# Side-chain requirements of an antibody interface with ribosomal protein uS15

A protein surface that mixes charged, polar and aliphatic groups poses a problem of compensation: each polar group that a binder buries loses contact with water, and the new interface must repay that cost. Small ribosomal subunit protein uS15 presents such a surface, spread across helices and loops, to the antibody Fv examined here. Every structure and every effect on binding described below is computed rather than measured.

Target sequence: MIDKQQVISDNAAGANDTGSTAVQVALLTARINNLAGHLQTNKKDKAGQRGLQLMNGQRRRLLKYLERTDYDAYIALTDKLGIRRGQRIVR

Starting Fv: VH: EVQLVESGGGLVQPGRSLRLSCTASGFTLSLYSMSWVRQAPGKGLEWVAEIGSFLNGYHTEYAESVKGRFTISRDDSKSIVYLQMNSLRTEDTALYYCTRIVEGLVPGSEWYYHAMDVWGKGTTVTVSS VL: DIQMTQSPSSVSASVGDRVTITCRASQSYRNNLNWYQQKPGKAPKLLIYAAKYLESGVPSRFSGSGSGTDFTLTISSLQPEDFASYFCQQLYGVISTFGGGTKVEME

Here is the predicted structure of the unmutated complex.
């Protein structure tokens, strides 16, 4: 009865490894892109739509963590994966 | 059967406002970033604005020439992208295209590319006193 | 701040000619450079993405090359339907910059 989110949280708190975070973002991005392609042709797949929203949320949280903890890695990873960054903060 | 259809252009006086609409069909708009590109008569292409999909947090960006005056937005439930143009100037006179941004993996690479793979036919905005 | 310098601004050529168009970026940013064709009165059409890859349905007489700041579009044997304007585009993050264009016209 292990909470998957609890295990992830515990490991992240005990291991501040930006390399592990980058791998998780990369894997999520691949899965997100695959599911998004599927949903283009399967518009009534509501479980798939819900799954996409969950994975996107997880990826956004990991990206916010990476941005806070290793900005250079965040820039490099988002550039590599084609993830558009927001620029809401006035320069 | 992928289509983008722009509307809302017209003749307006300097200082006035217009709202352009881009209706998307044949694809799920919510999964794509979208952009506006304009072309003044007899001139080249000029990028105007971009709005990300929900996957990108709906981030917006603007060309410096329109920043503070134009606002890009989207209503994914209606499959429409908007461009609100305020404080129009004569130099905003152009044919305005709506574009879809595709992204994909560069062959043999870990890097992604972006390109404007679908364009509408455009809607004309003329700003003249 | 990124500028794209495209040359020549126009080319007079005949069917069968080899046409070369260059695009020079003020800064290097990956090879995310695209080429578009625009026929008179029509919307632009994607020809080449990521510097050198042909979009589906684009004839093989079109090719792209280059890296860093210097990029080239080549039409190996010009056909009547290739008389058009051509634009390069560099995408960096969410910012996009087009070159000034090259009009390819009949001699």
């Amino acid at each position: 009865m292990i909470d998957k989110q609890q295990v992830i949280s515990d490991n992240a708190a005990g291991a501040n490894d930006t390399g592990s975070t980058a791998v998780q973002v990369a894997l999520l991005t691949a899965r997100i892109n695959n599911l998004a392609g599927h949903l283009q042709t399967n518009k009534k797949d509501k479980a798939g739509q819900r799954g996409l929203q969950l994975m996107n949320g997880q990826r956004r949280r990991l990206l916010k963590y990476l941005e806070r903890t290793d900005y250079d890695a965040y820039i490099a990873l988002t550039d590599k994966l084609g993830i558009r960054r927001g620029q809401r903060i006035v320069r | 059967e992928v289509q983008l259809v722009e509307s809302g252009g017209g003749l307006v006086q300097p200082g006035r406002s217009l709202r352009l609409s881009c209706t998307a069909s044949g694809f799920t708009l919510s999964l794509y970033s979208m952009s506006w590109v304009r072309q003044a008569p007899g001139k080249g292409l000029e990028w105007v604005a971009e709005i990300g999909s929900f996957l990108n947090g709906y981030h917006t960006e603007y060309a410096e020439s329109v920043k503070g005056r134009f606002t890009i937005s989207r209503d994914d439930s209606k499959s429409i992208v908007y461009l609100q143009m305020n404080s129009l100037r004569t130099e905003d006179t152009a044919l305005y295209y709506c574009t879809r941004i595709v992204e994909g993996l560069v062959p043999g690479s870990e890097w992604y590319y972006h390109a404007m793979d679908v364009w509408g036919k455009g809607t004309t905005v003329t700003v003249s006193s | 701040d990124i500028q794209m310098t495209q040359s020549p601004s126009s080319v007079s050529a005949s069917v069968g000619d080899r046409v070369t168009i260059t695009c020079r970026a003020s800064q290097s940013y990956r090879n995310n450079l695209n080429w578009y064709q625009q026929k008179p009165g029509k919307a632009p059409k994607l020809l080449i993405y990521a510097a050198k890859y042909l979009e589906s349905g684009v004839p093989s007489r079109f090719s792209g090359s280059g890296s860093g700041t210097d990029f080239t579009l080549t039409i190996s044997s010009l056909q009547p339907e290739d008389f058009a304007s051509y634009f390069c585009q560099q995408l960096y993050g969410v910012i996009s910059t087009f070159g000034g264009g090259t009009k390819v016209e009949m001699e």

Antibody residues are marked HC (heavy chain) or LC (light chain), and unmarked residues belong to the target. Numbering is sequential along each chain. Each mutant is built on and compared with the current lead, initially the starting Fv.

## 1. HC L55Y, H59Y and Y112M

The mutant combining HC L55Y, H59Y and Y112M is predicted to bind much more weakly. In the current lead, HC Leu55 lies against Ile32, Leu52 and Asn56, HC His59 hydrogen-bonds to the Gly86 backbone, and HC Tyr112 hydrogen-bonds to Asn33. The mutant cannot be placed reliably on the target, so its contacts are unknown and no single swap can be blamed.

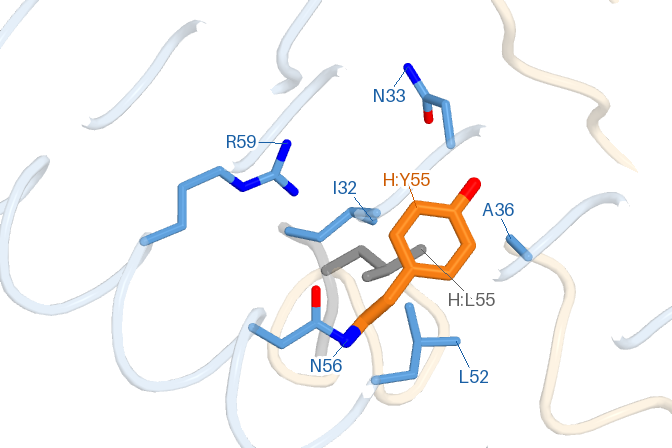
HC L55Y, with the old side chain in gray, the new one in orange, and target residues including Ile32, Leu52 and Asn56 in blue. These views use one predicted model apiece and draw its polar contacts as dashes; the description keeps to bonds found in a majority of the models.

## 2. HC W111E and Y112E

Together, HC W111E and Y112E greatly weaken predicted binding. HC Trp111 ordinarily rests on Asp79 and Lys80, and HC Tyr112 on Leu81 and Gly82. No dependable complex emerges for the mutant, but glutamates plausibly fail to replace the broad packing surfaces of these CDR-H3 rings.

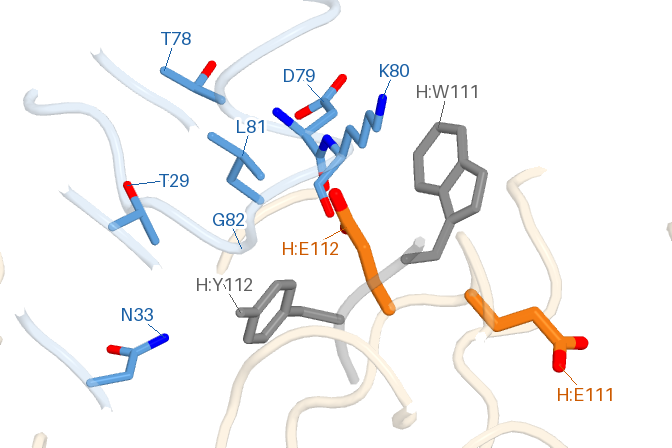
HC W111E and Y112E superimposed on the current lead's pose, near target Asn33, Asp79, Lys80 and Leu81.

## 3. HC E50I, Y58W and H114T

With HC E50I, Y58W and H114T, the Fv is predicted to bind far more weakly. In the current lead, HC Glu50 forms a salt bridge with Arg84, HC His114 contacts Gly82 and Arg84, and HC Tyr58 has no consistent target partner. Disruption around Arg84 is a reasonable inference, although the mutant's orientation is uncertain.

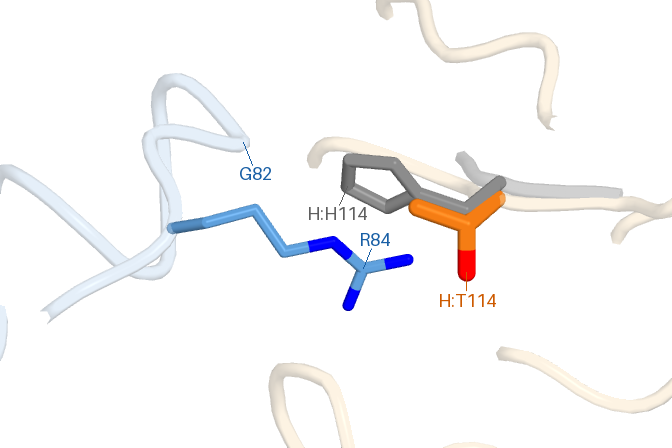
HC H114T overlaid on the current lead's pose, with target Gly82 and Arg84.

## 4. HC G57E

The HC G57E mutant is predicted to bind more tightly and becomes the current lead. Glycine at this CDR-H2 position only grazes Arg60, whereas glutamate lies against it and forms a salt bridge. The gain belongs to this swap alone, probably because glutamate supplies both reach and complementary charge.

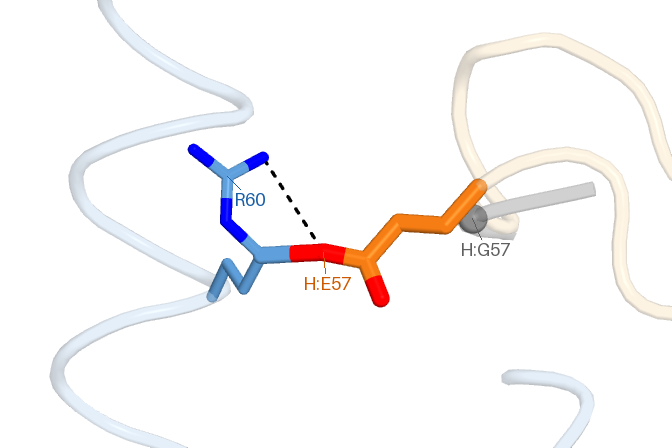
HC G57E beside target Arg60.

## 5. HC Y112T and LC Y29F

Pairing HC Y112T with LC Y29F gives much weaker predicted binding. In the current lead, HC Tyr112 touches Leu81 and shares a main-chain hydrogen bond with Lys80, while LC Tyr29 hydrogen-bonds to Asp79. Threonine lacks the ring and phenylalanine the hydroxyl. Either loss could matter, and there is no trustworthy model of the mutant complex to consult.

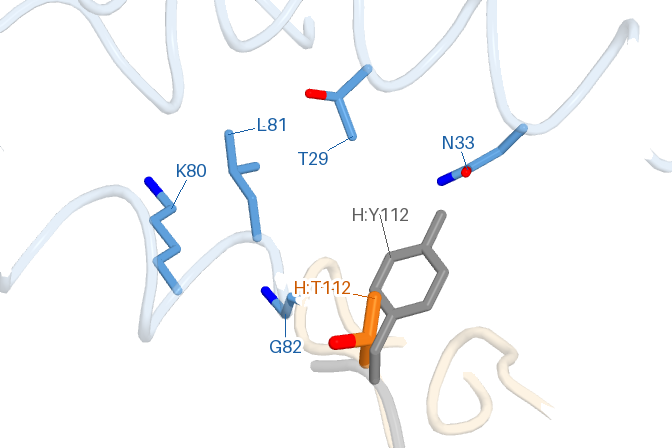
HC Y112T among target Thr29, Asn33, Lys80, Leu81 and Gly82.

## 6. HC L31D and E57Y

The swaps HC L31D and E57Y yield an Fv predicted to bind far more weakly. The first puts a charge where HC Leu31 meets Ala36 and Gln40, and the second removes the carboxylate paired with Arg60. Both are plausible costs, but the new contacts cannot be assigned with confidence.

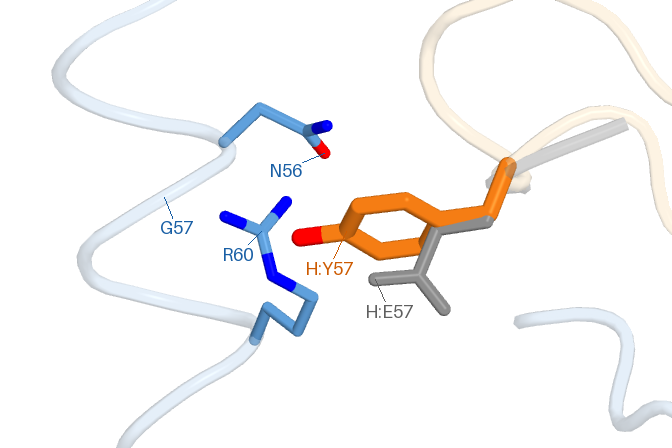
HC E57Y superimposed on the current lead's pose, near target Asn56, Gly57 and Arg60.

## 7. HC T28I and E103L

Carrying HC T28I and E103L, the Fv is predicted to bind more tightly, and both swaps pass into the current lead. In CDR-H1, HC Ile28 keeps the backbone hydrogen bond to Gln40 and adds packing against Gln40 and Lys43. In CDR-H3, HC Leu103 settles on Gly82, where glutamate only skims Asn33 and Gly82. The added nonpolar contact apparently outweighs the loss of HC Tyr32 packing against Gln40, though each swap's share is unknown.

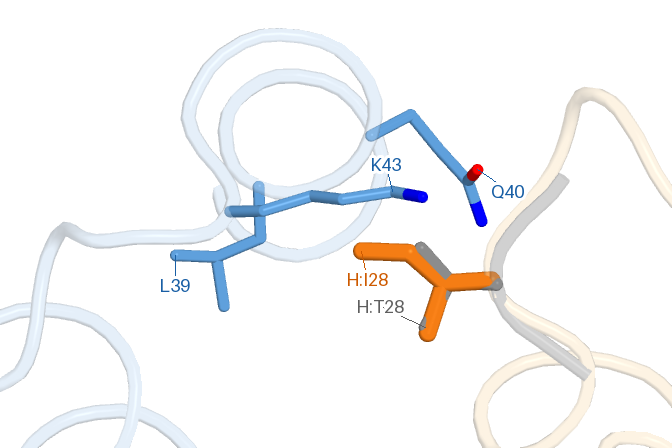
HC T28I with target Leu39, Gln40 and Lys43.

## 8. HC N56D

HC N56D leaves predicted binding essentially unchanged, and the current lead stands. Aspartate rests against Arg84, which asparagine scarcely reaches, but forms no salt bridge. Placing an acid near an arginine does not appear sufficient in itself.

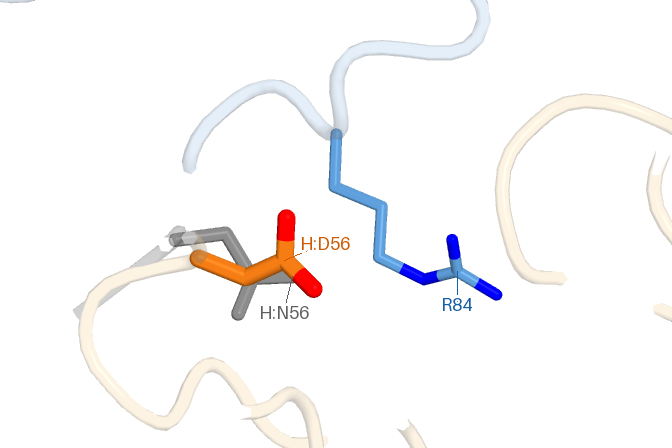
HC N56D beside target Arg84.

## 9. HC W111E

With HC W111E alone, the Fv is predicted to bind more weakly. Tryptophan covers Asp79 and Lys80, while glutamate retains only marginal contact with Lys80. Lost packing is the likeliest cause, and the nearby Asp79 may offset any attraction to the lysine.

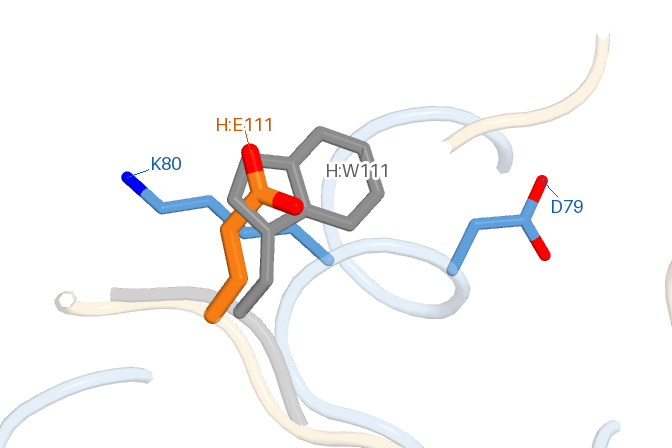
HC W111E with target Asp79 and Lys80.

## 10. HC W111Q and LC V94Y

Predicted binding weakens when HC W111Q accompanies LC V94Y. The glutamine has no lasting contact with the target, although LC Tyr94 extends valine's packing on Arg84 to Arg85 and Gly86. Hydrogen bonds appear elsewhere, including from HC Ser33 to Arg84, while HC Glu110 loses its packing on Lys80 and HC His114 its bond to Gly82. Mutant 9 suggests that removing tryptophan contributes, but the tyrosine's effect is unresolved.

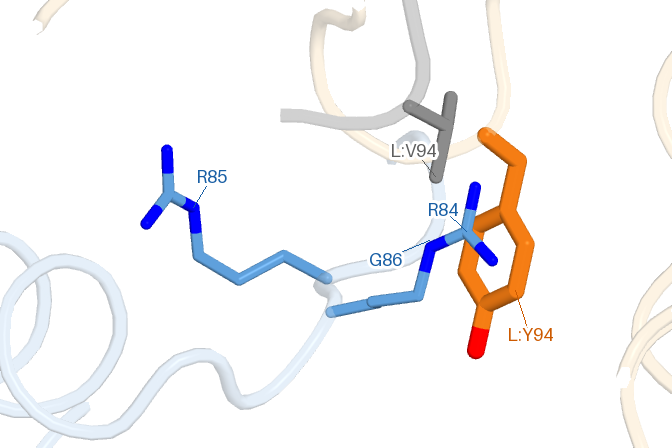
LC V94Y alongside target Arg84, Arg85 and Gly86.

## 11. HC G52T, HC N56D and LC V94G

The combination of HC G52T, HC N56D and LC V94G is predicted to bind more tightly and becomes the current lead. HC Thr52 and HC Asp56 now lie against Arg84, from which LC Gly94 largely withdraws. HC Ile28 gains contact with Leu39, and the HC Leu55 backbone bonds to target Asn56. In exchange, HC Leu31 leaves Gln40, and hydrogen bonds from LC Tyr29 to Asp79 and LC Gly93 to Arg84 disappear. Since HC N56D is neutral alone, the gain presumably arises from the other swaps or from the combination.

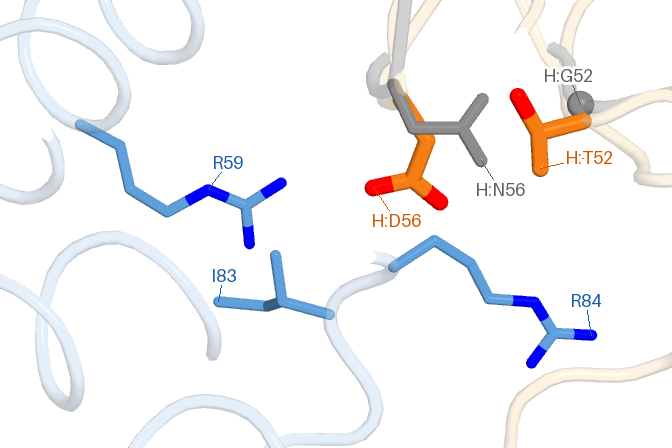
HC G52T and N56D near target Arg59, Ile83 and Arg84.

## 12. HC H59D

The HC H59D mutant is predicted to bind about as tightly as the current lead and is not carried forward. Histidine's contact with Gly86 gives way to aspartate's with Arg84, which also gains a salt bridge to HC Glu61 and a hydrogen bond to the HC Thr60 backbone. These additions bring no net advantage, and the contacts alone do not explain why.

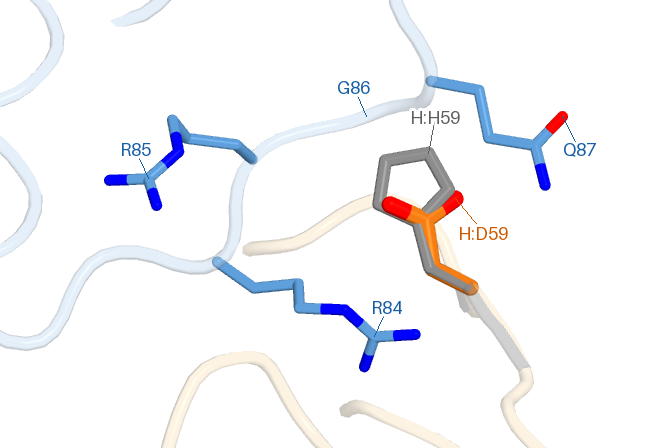
HC H59D beside the target loop from Arg84 to Gln87.

## 13. HC L103F and LC G93R

Introducing HC L103F with LC G93R weakens predicted binding. Phenylalanine keeps leucine's contact with Gly82 and also reaches Asn33 and Leu81. In CDR-L3, however, a glycine that merely brushes Arg84 becomes an arginine close to Arg85. Repulsion between like charges may explain the result, although a cost from the larger ring is not excluded.

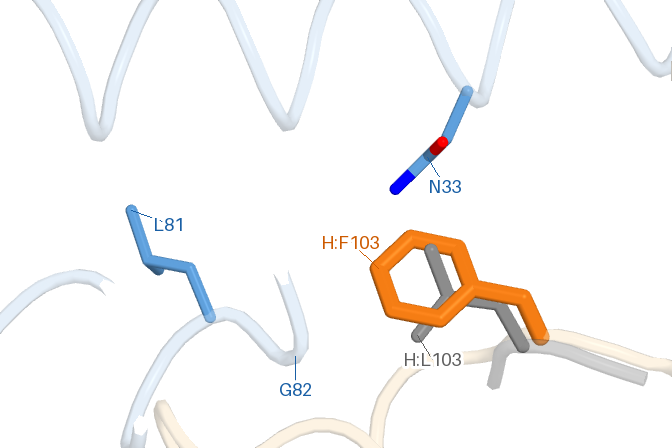
HC L103F with target Asn33, Leu81 and Gly82.

## 14. HC I28E, E50W and Y112E

An Fv bearing HC I28E, E50W and Y112E is predicted to bind much more weakly. It gives up the isoleucine against Leu39, Gln40 and Lys43, the acid paired with Arg84, and the ring against Thr29 and Leu81. With separate parts of the interface altered and no reliable bound arrangement, the loss cannot be apportioned.

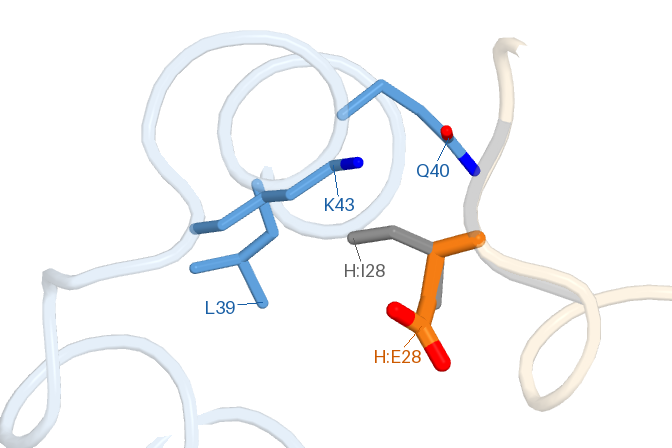
HC I28E overlaid on the current lead's pose, with target Leu39, Gln40 and Lys43.

## 15. HC E110P, W111Y and Y112L

The adjacent swaps HC E110P, W111Y and Y112L sharply weaken predicted binding. Proline forfeits the Lys80 salt bridge, and HC Tyr111 touches Lys80 but misses Asp79. HC Leu112 still meets Thr29 and Leu81, yet lacks the main-chain hydrogen bond to Lys80. Contacts also shift elsewhere, including a new salt bridge from HC Asp56 to Arg59, but these seem unable to compensate for the losses around Lys80.

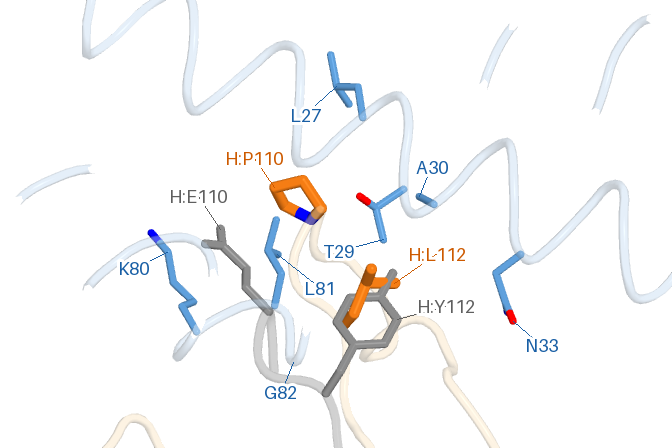
HC E110P and Y112L among target residues including Thr29, Asn33, Lys80 and Leu81.

## 16. HC I28T, HC L55F and LC Y92V

The mutant with HC I28T, HC L55F and LC Y92V is predicted to bind more weakly. HC Thr28 keeps its backbone bond to Gln40 but loses isoleucine's packing. HC Phe55 touches the same residues as leucine, without the backbone bond to Asn56. LC Val92 abandons tyrosine's packing on Asp79 and its hydrogen bonds to Asp79 and Arg85. Any of these losses could contribute.

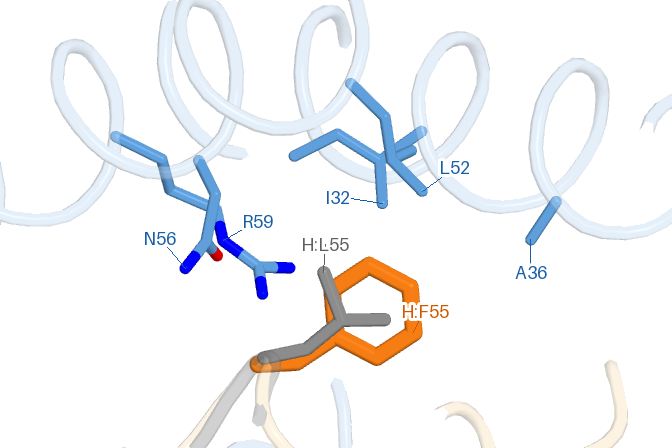
HC L55F with target Ile32, Ala36, Leu52, Asn56 and Arg59.

## 17. HC I28N and L55Q

Combining HC I28N and L55Q produces far weaker predicted binding. HC Asn28 stays on Gln40 and hydrogen-bonds to the Leu39 backbone, but no longer packs against Leu39 or Lys43. HC Gln55 loses target Asn56 while remaining against Ile32 and Leu52. Polar amides probably suit these nonpolar contacts poorly, despite added packing by HC Leu31 and a salt bridge from HC Asp56 to Arg59.

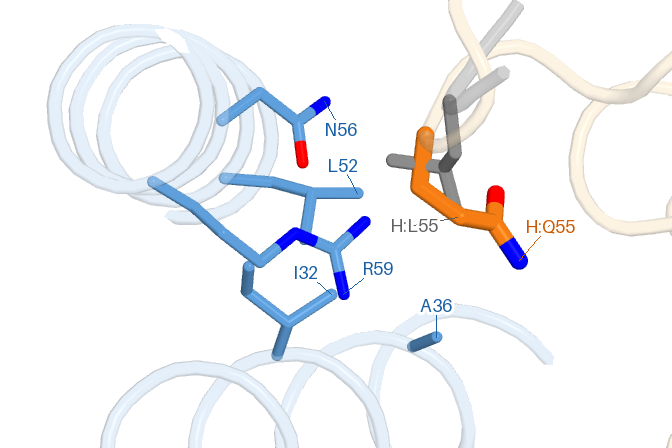
HC L55Q with target Ile32, Ala36, Leu52, Asn56 and Arg59.

## The preferred design and the needs of the site

Mutant 11 ranks best overall and is predicted to bind far more tightly than the starting Fv, with a confidently modelled interface. It carries HC T28I, G52T, N56D, G57E and E103L, together with LC V94G.

Final Fv: VH: EVQLVESGGGLVQPGRSLRLSCTASGFILSLYSMSWVRQAPGKGLEWVAEITSFLDEYHTEYAESVKGRFTISRDDSKSIVYLQMNSLRTEDTALYYCTRIVLGLVPGSEWYYHAMDVWGKGTTVTVSS VL: DIQMTQSPSSVSASVGDRVTITCRASQSYRNNLNWYQQKPGKAPKLLIYAAKYLESGVPSRFSGSGSGTDFTLTISSLQPEDFASYFCQQLYGGISTFGGGTKVEME

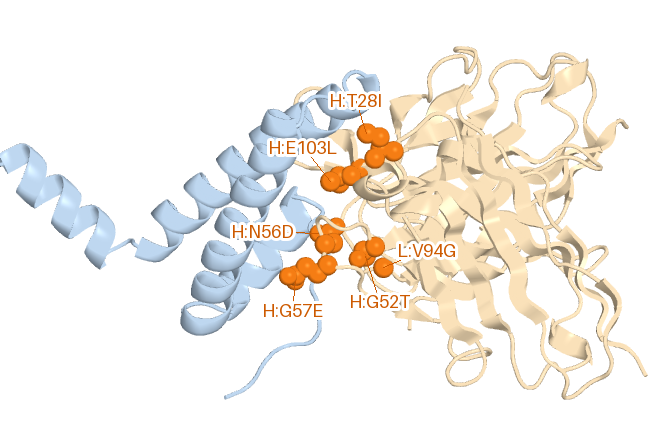
The final complex, with the target in pale blue, the Fv in pale orange, and side chains that differ from the start as orange spheres.

Along the target's helices, the predictions favor aliphatic side chains: HC Ile28 against Leu39, Gln40 and the adjoining Lys43, HC Leu31 against Ala36, and HC Leu55 against Ile32 and Leu52, with HC Phe54 alongside. They favor acids that form salt bridges, most clearly HC Glu57 with Arg60. HC Glu50 with Arg84 and HC Glu110 with Lys80 fit this pattern, although their support comes only from combined swaps.

Around Asp79 to Arg85, the favored interface uses the aromatic rings of HC Trp111, HC Tyr112 and LC Tyr92, of which only the tryptophan is tested alone. HC Leu103 and HC His114 cover Gly82, while HC Thr52 and HC Asp56 flank Arg84, with glycine at LC position 94. The predictions argue against stripping the CDR-H3 aromatics, making the aliphatic positions polar, or placing positive charge beside Arg85. Extra negative charge is not rewarded in itself: it is favored where it reaches a basic partner without sacrificing existing packing.